A binder to the bacterial mRNA interferase RelE/StbE must cover a site of mixed chemistry, where hydrophobic strand residues lie between acidic helices and a loop rich in basic side chains. The problem is to bury the nonpolar surface while accommodating charges of both signs. All structures and binding changes described here are computational predictions, not measurements.

The target sequence is MPFEILYHPDVKLYDLQNIDKKTREKIKNVIEKRLRVAPQHYGKPLRKTLKGYWKLRVGDYRVVFKISGDEIWILGIIHRKDVY

The starting binder is a nanobody, numbered sequentially along its chain: QVQLVESGGGLVQPGGSLRLSCAASGSDFSRYTSGWYRQAPGKQRELVAHISRGGFEVYADSVKGRFTISRDNAKNTVYLQMNSLKPEDTAVYYCNEAKSLAAVLLGVRPEEHYSWGQGTQVTVSS

A model of the two together, with the target as the first chain:
Amino acid sequence: MPFEILYHPDVKLYDLQNIDKKTREKIKNVIEKRLRVAPQHYGKPLRKTLKGYWKLRVGDYRVVFKISGDEIWILGIIHRKDVY
Amino acid sequence: QVQLVESGGGLVQPGGSLRLSCAASGSDFSRYTSGWYRQAPGKQRELVAHISRGGFEVYADSVKGRFTISRDNAKNTVYLQMNSLKPEDTAVYYCNEAKSLAAVLLGVRPEEHYSWGQGTQVTVSS
Repeated sequence: MPFEILYHPDVKLYDLQNIDKKTREKIKNVIEKRLRVAPQHYGKPLRKTLKGYWKLRVGDYRVVFKISGDEIWILGIIHRKDVY
Repeated sequence: QVQLVESGGGLVQPGGSLRLSCAASGSDFSRYTSGWYRQAPGKQRELVAHISRGGFEVYADSVKGRFTISRDNAKNTVYLQMNSLKPEDTAVYYCNEAKSLAAVLLGVRPEEHYSWGQGTQVTVSS
């Protein structure tokens, strides 16, 4: 039962622009392959106070997303060095 | 130097409303996600609401449906409309800016990744 993956414009305009093209394609491929079919298997809940928000690890990056019905909104992509 | 100035706090009865405003100066407001955190006595600062550069709104579960965040890029201002206020909403409310909604959502250390206002007190008491 696949989900529709939607990228928030901020991700396209800002987050991805800080990531080289090869790495962007790798991250996008992992998102499309894993989250379309099993977002709750591959992702982890973000916080108890923010129900419906999830995170996914892709190499050195963290992907933040929201599950809403049949849609998955990609809300942010950030390098783990910027998480600290 | 970025400066964030909050206004609109005060004392209200349960069920009442307040509208918080936060004016930003010294920064390109349109390139930041902006929002509100709060801190009650003896508790850690917690996210209340944030609005991304592109207008995506995030709310803590405890305020969803009662609070509405908005931004006005022409005025470099973010607003928090607080309706149906409860005693549990009593806190100092802090305006903040961050470069990344992902950082806000992941809860990275606030001091290192954020610009903060001085806070405005909201007290909900009968």

Initially, the binder's CDR2 meets target H8, D10, Y14 and D15, and its framework D61 holds the target loop at T49 to K51. CDR3 lies across the strands, its L105 against target Y53, V64 and L75. Each trial modifies the running best, at first this starting design.

Binding under R31K and S52E is predicted to be impaired. CDR1 position 31 makes no lasting contact with either side chain. In CDR2, S52 hydrogen-bonds to target D10, whereas E52 bonds to target H8 and brings a negative charge near D10. Binder R53 and G54 also lose their backbone hydrogen bonds to D10, so repulsion is a plausible cause.

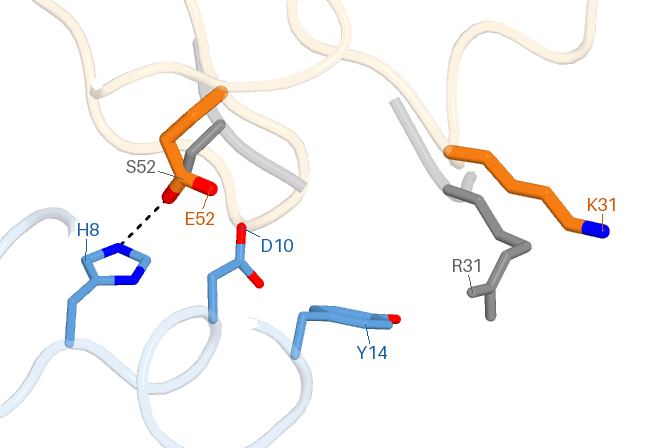
S52E and R31K with target H8, D10 and Y14; old side chains are gray, new ones orange and target residues blue. Dashes in these pictures mark polar contacts in a single prediction; the text goes by what most predictions agree on, which may be fewer bonds.

The next change is Y59F, and the predicted outcome is essentially unaltered binding. Either ring at this CDR2 position only grazes target L50, so the hydroxyl appears dispensable. The running best stands.

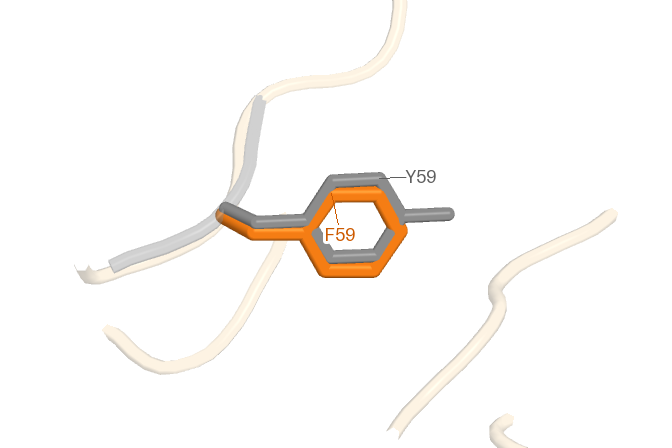
Y59F, with no target residue near enough to draw.

If the binder takes on A102Y and L105Q, its engagement will likely be severely impaired. In CDR3, A102 rests against target G76 and I78, and L105 covers hydrophobic strand residues. The variant cannot be placed reliably, so crowding by tyrosine and the cost of burying a polar glutamine remain conjectures.

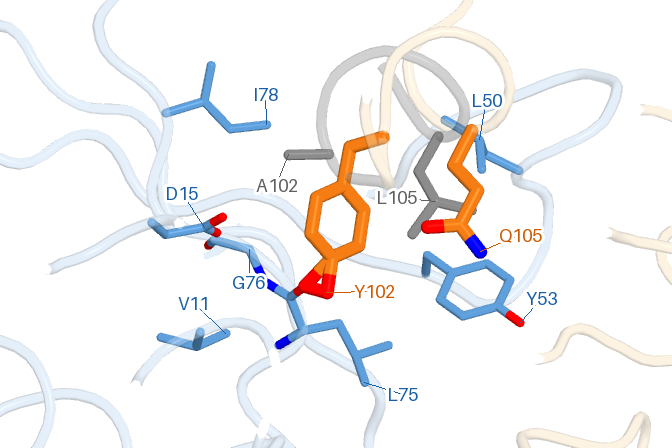
A102Y and L105Q with target V11, D15, L50, Y53, L75, G76 and I78.

With V104A and L105I introduced, predicted affinity falls sharply. I105 touches target L46, Y53 and V64 but misses L75, and both CDR3 positions lose their backbone hydrogen bonds to target R47. Binder R53 also loses its backbone bond to target D10. Both replacements are nonpolar, which suggests that side-chain shape matters in positioning this backbone.

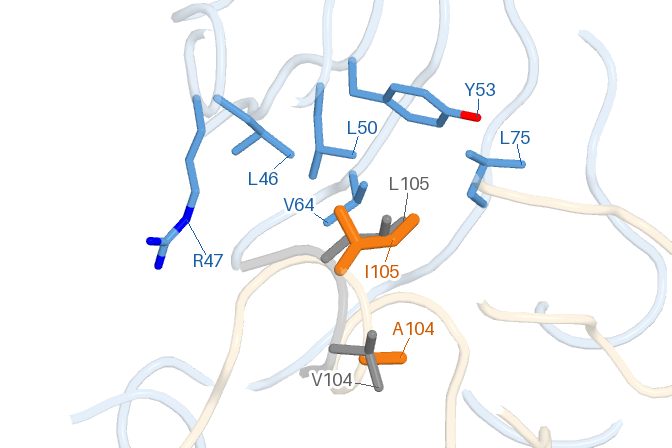
L105I and V104A with target L46, R47, L50, Y53, V64 and L75.

For the variant with F56W and L101E, computed affinity decreases. In CDR2, W56 retains the phenylalanine's contacts with target H8 and L75 and adds Y53, although binder L105 leaves L75. In CDR3, L101 merely brushes target L75, whereas E101 approaches the acidic D10 and D15. Repulsion may outweigh the added contact, but the changes are not separated.

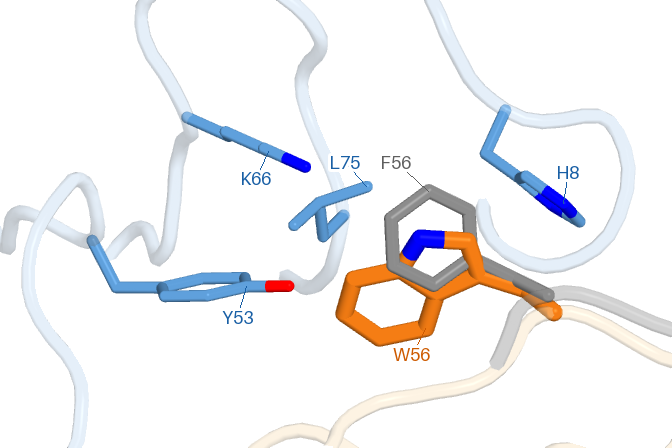
F56W with target H8, Y53, K66 and L75.

Under R31G and F56R, modelled binding is weakened. Position 31 again has no persistent partner. R56 keeps contact with target H8 and L75 and reaches W73, but its positive charge lies near target K66, which probably suits this patch less than a neutral ring does.

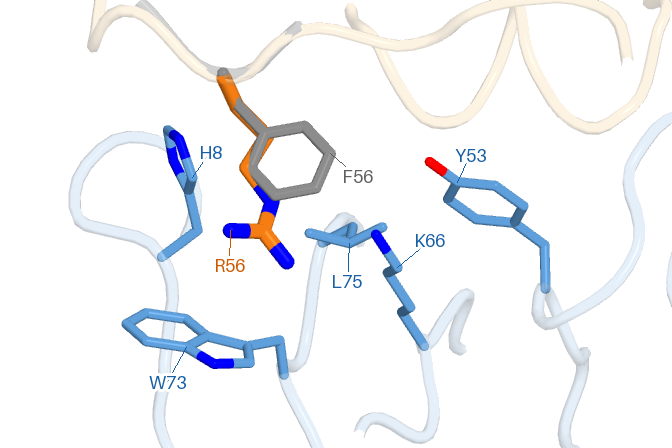
F56R with target H8, Y53, K66, W73 and L75.

The binder next receives Y59W and L106F, with little predicted effect. W59 remains peripheral. In CDR3, F106 extends the leucine's contacts with target L46, K55 and V64 to R62, V63, I78 and V83. However, binder S52, R53 and G54 lose their hydrogen bonds to target D10, perhaps offsetting the gain. Neither change is kept.

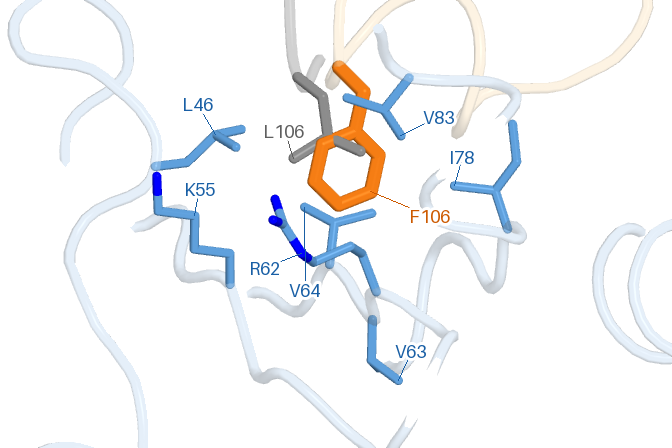
L106F with target L46, K55, R62, V63, V64, I78 and V83.

Should the binder acquire V58D and A102Y, its engagement is expected to suffer greatly. No dependable complex emerges. Aspartate puts a charge where CDR2's V58 lay against target Y53, and tyrosine again demands room beside target G76 and I78. Either could be responsible.

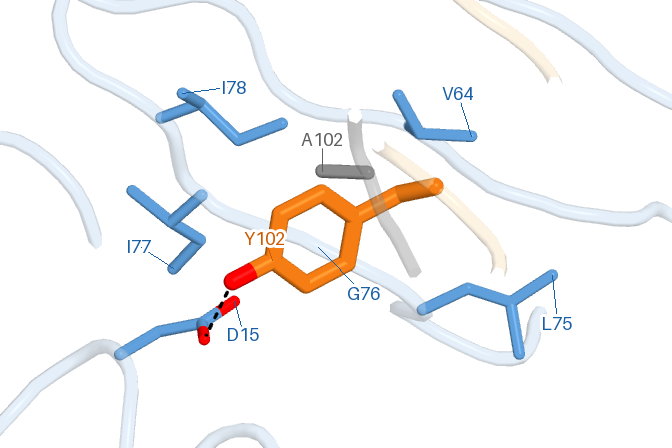
A102Y with target D15, V64, L75, G76, I77 and I78.

With P110R introduced, predicted affinity rises. The CDR3 proline has no stable contact, whereas arginine lies against target Y84 and hydrogen-bonds to the backbone of target K81 and Y84. Binder H113 also engages target D82. A long hydrogen-bond donor seems well suited to the target's C-terminal end, and this variant becomes the running best.

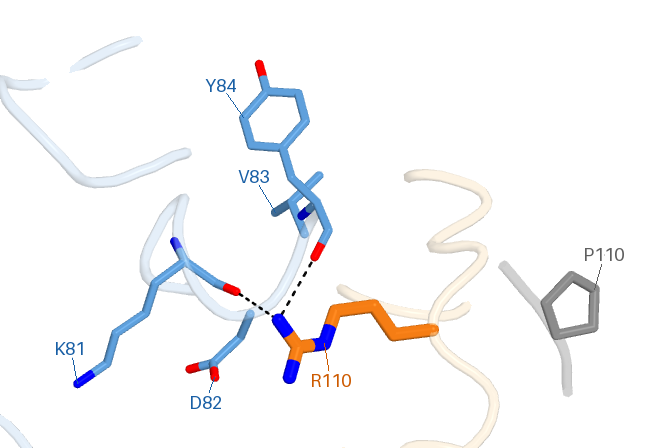
P110R, with the old binder laid onto the new pose, and target K81, D82, V83 and Y84.

For the variant carrying A103Y and G107D, computed affinity increases over the running best. Both original CDR3 residues scarcely reach the target. Y103 now rests against target I78 and D82, and D107 forms a salt bridge with target R47. Added burial and complementary charge may both contribute, and the pair is carried forward.

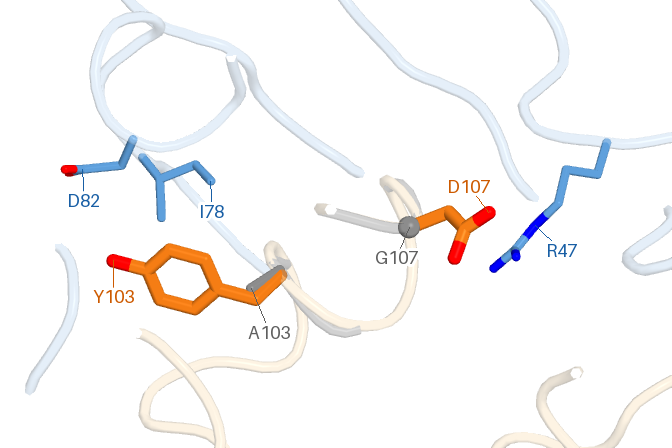
A103Y and G107D with target R47, I78 and D82.

Binding under R109L is predicted to be impaired. This CDR3 arginine only skims target V83, and leucine finds no regular partner. Binder L105 loses its contact with target L46 and its backbone bond to R47, hinting at an indirect effect on the loop that the contacts at 109 do not explain.

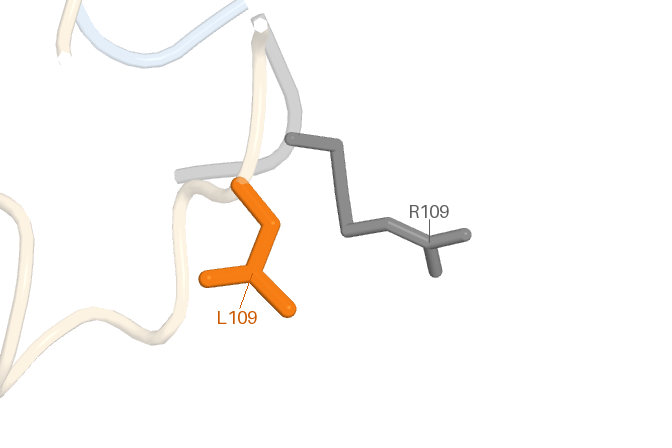
R109L, with no target residue near enough to draw.

The changes A102F and V104Y are made together, and the predicted outcome is a steep decline. Rings replace the alanine beside target G76 and I78 and the valine whose backbone bonds to target R47, and the binder's placement becomes uncertain. Every aromatic tried at 102 shares this result, suggesting limited space, though each comes with another change.

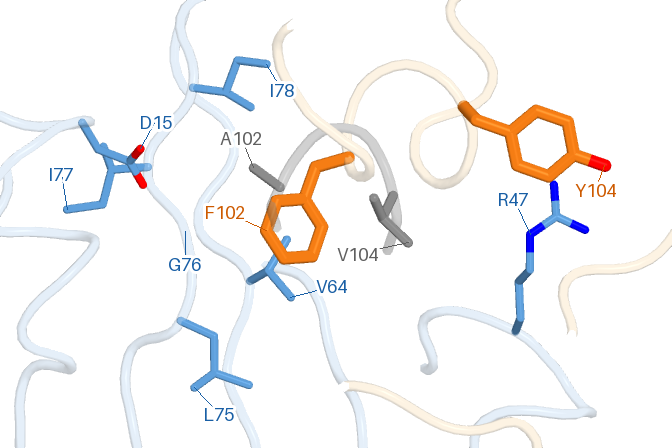
A102F and V104Y with target D15, R47, V64, L75, G76, I77 and I78.

If the binder takes on F56Y and S100G, its engagement will likely be preserved. Y56 stays against target H8 and L75 but leaves Y53, and glycine gives up the hydrogen bond that CDR3's S100 has by now formed with target D15. These losses appear to cost little, and the running best is retained.

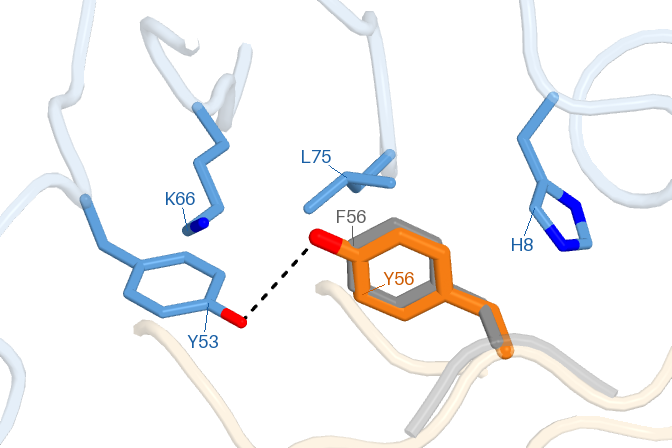
F56Y with target H8, Y53, K66 and L75.

With S52G introduced, modelled affinity falls. The serine's hydrogen bond, now to target H8, disappears, and the binder shifts. Its F56 moves from target Y53 toward P9 and W73, and its R53 loses a salt bridge with target D10. Together with the glutamate variant, this suggests that a small, neutral hydroxyl helps seat CDR2.

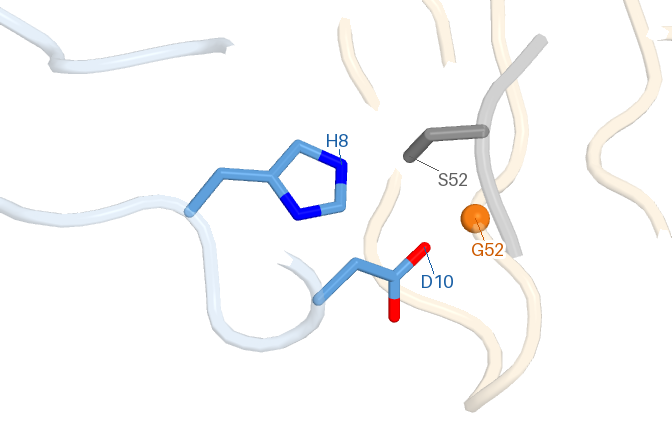
S52G with target H8 and D10.

For the variant with R31T and G54S, predicted affinity roughly matches the running best. T31 forfeits the arginine's recently gained contact with target Y14. In CDR2, S54 bonds to target H8 in place of glycine's backbone bond to D10, while binder S52 switches from H8 to D10. The exchange appears even and is not adopted.

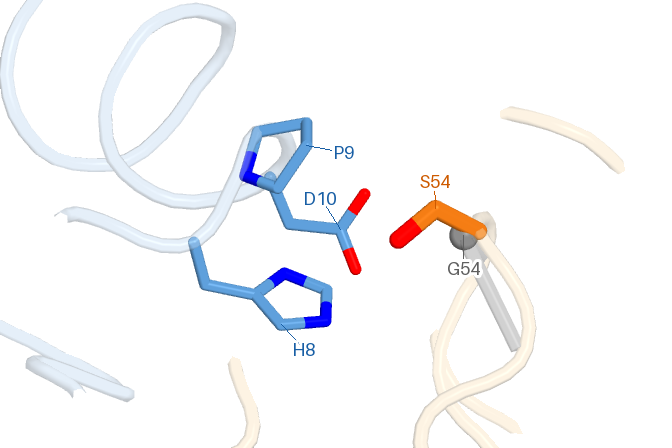
G54S with target H8, P9 and D10.

Under S30N and E57L, binding is expected to be largely preserved. CDR1 position 30 loses a glancing contact with target Y14, and CDR2 position 57 stays at the fringe of target Y53. Both seem too peripheral to matter, and neither change is kept.

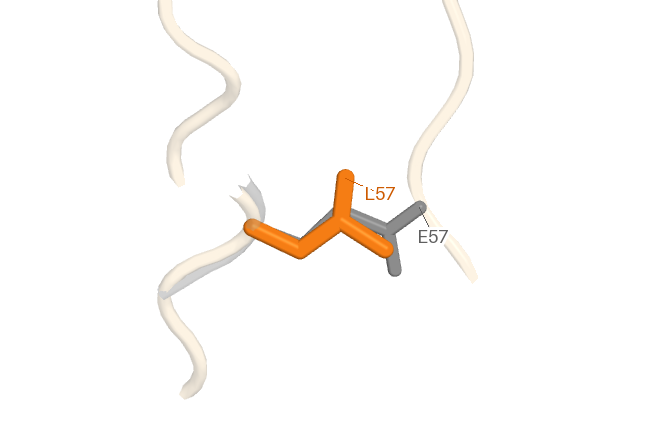
E57L, with no target residue near enough to draw.

The binder then receives S100R and A102V, and the predicted outcome is an improvement. Where serine offers a hydrogen bond to target D15, R100 forms salt bridges with D10 and D15 and lies against Y14. V102 keeps the contacts with target G76 and I78 and adds V64 and L75, apparently filling space too tight for a ring. The credit cannot be divided, and both changes are kept.

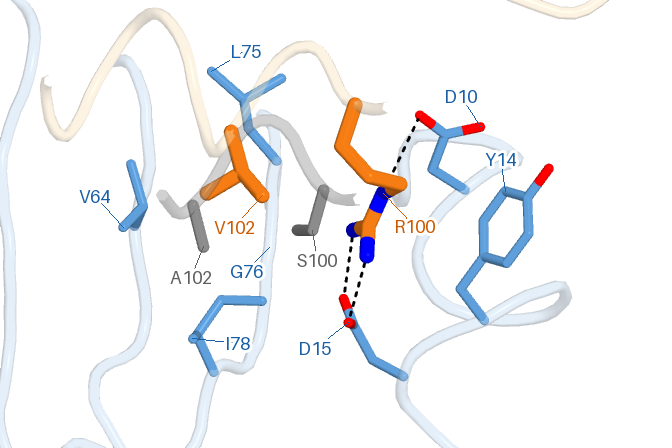
S100R and A102V with target D10, Y14, D15, V64, L75, G76 and I78.

This design is the best overall, with a confidently modelled interface and far better predicted binding than the start. It carries S100R, A102V, A103Y, G107D and P110R, all in CDR3, although Y103 and D107 are not among its firm contacts.

Its sequence is QVQLVESGGGLVQPGGSLRLSCAASGSDFSRYTSGWYRQAPGKQRELVAHISRGGFEVYADSVKGRFTISRDNAKNTVYLQMNSLKPEDTAVYYCNEAKRLVYVLLDVRREEHYSWGQGTQVTVSS

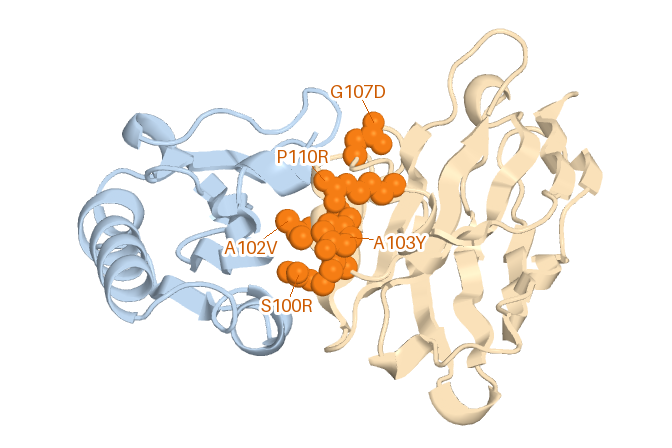
The final complex, with the target pale blue, the binder pale orange and side chains that differ from the start as orange spheres.

The predictions favor a hydrophobic center of closely fitted side chains. On the binder, this means valine at 102 against target V64, L75, G76 and I78, and V104 and L105 with their backbone bonded to target R47. It also means phenylalanine or tyrosine at 56 against target H8 and L75, and valine at 58 against target Y53. Around this center, they favor arginine at binder 100 for target D10 and D15, arginine at 110 for the backbone near target K81, serine at 52 and, less certainly, tyrosine at 103 and aspartate at 107. Binder D61 holds the target loop at T49 to K51 but is never varied.

The predictions disfavor acidic side chains near target D10 and D15, a positive charge near target K66, rings at binder 102, replacement of binder V104 or L105, and exchange of binder R109 for leucine. Most of these cautions rest on paired changes and are therefore inferences.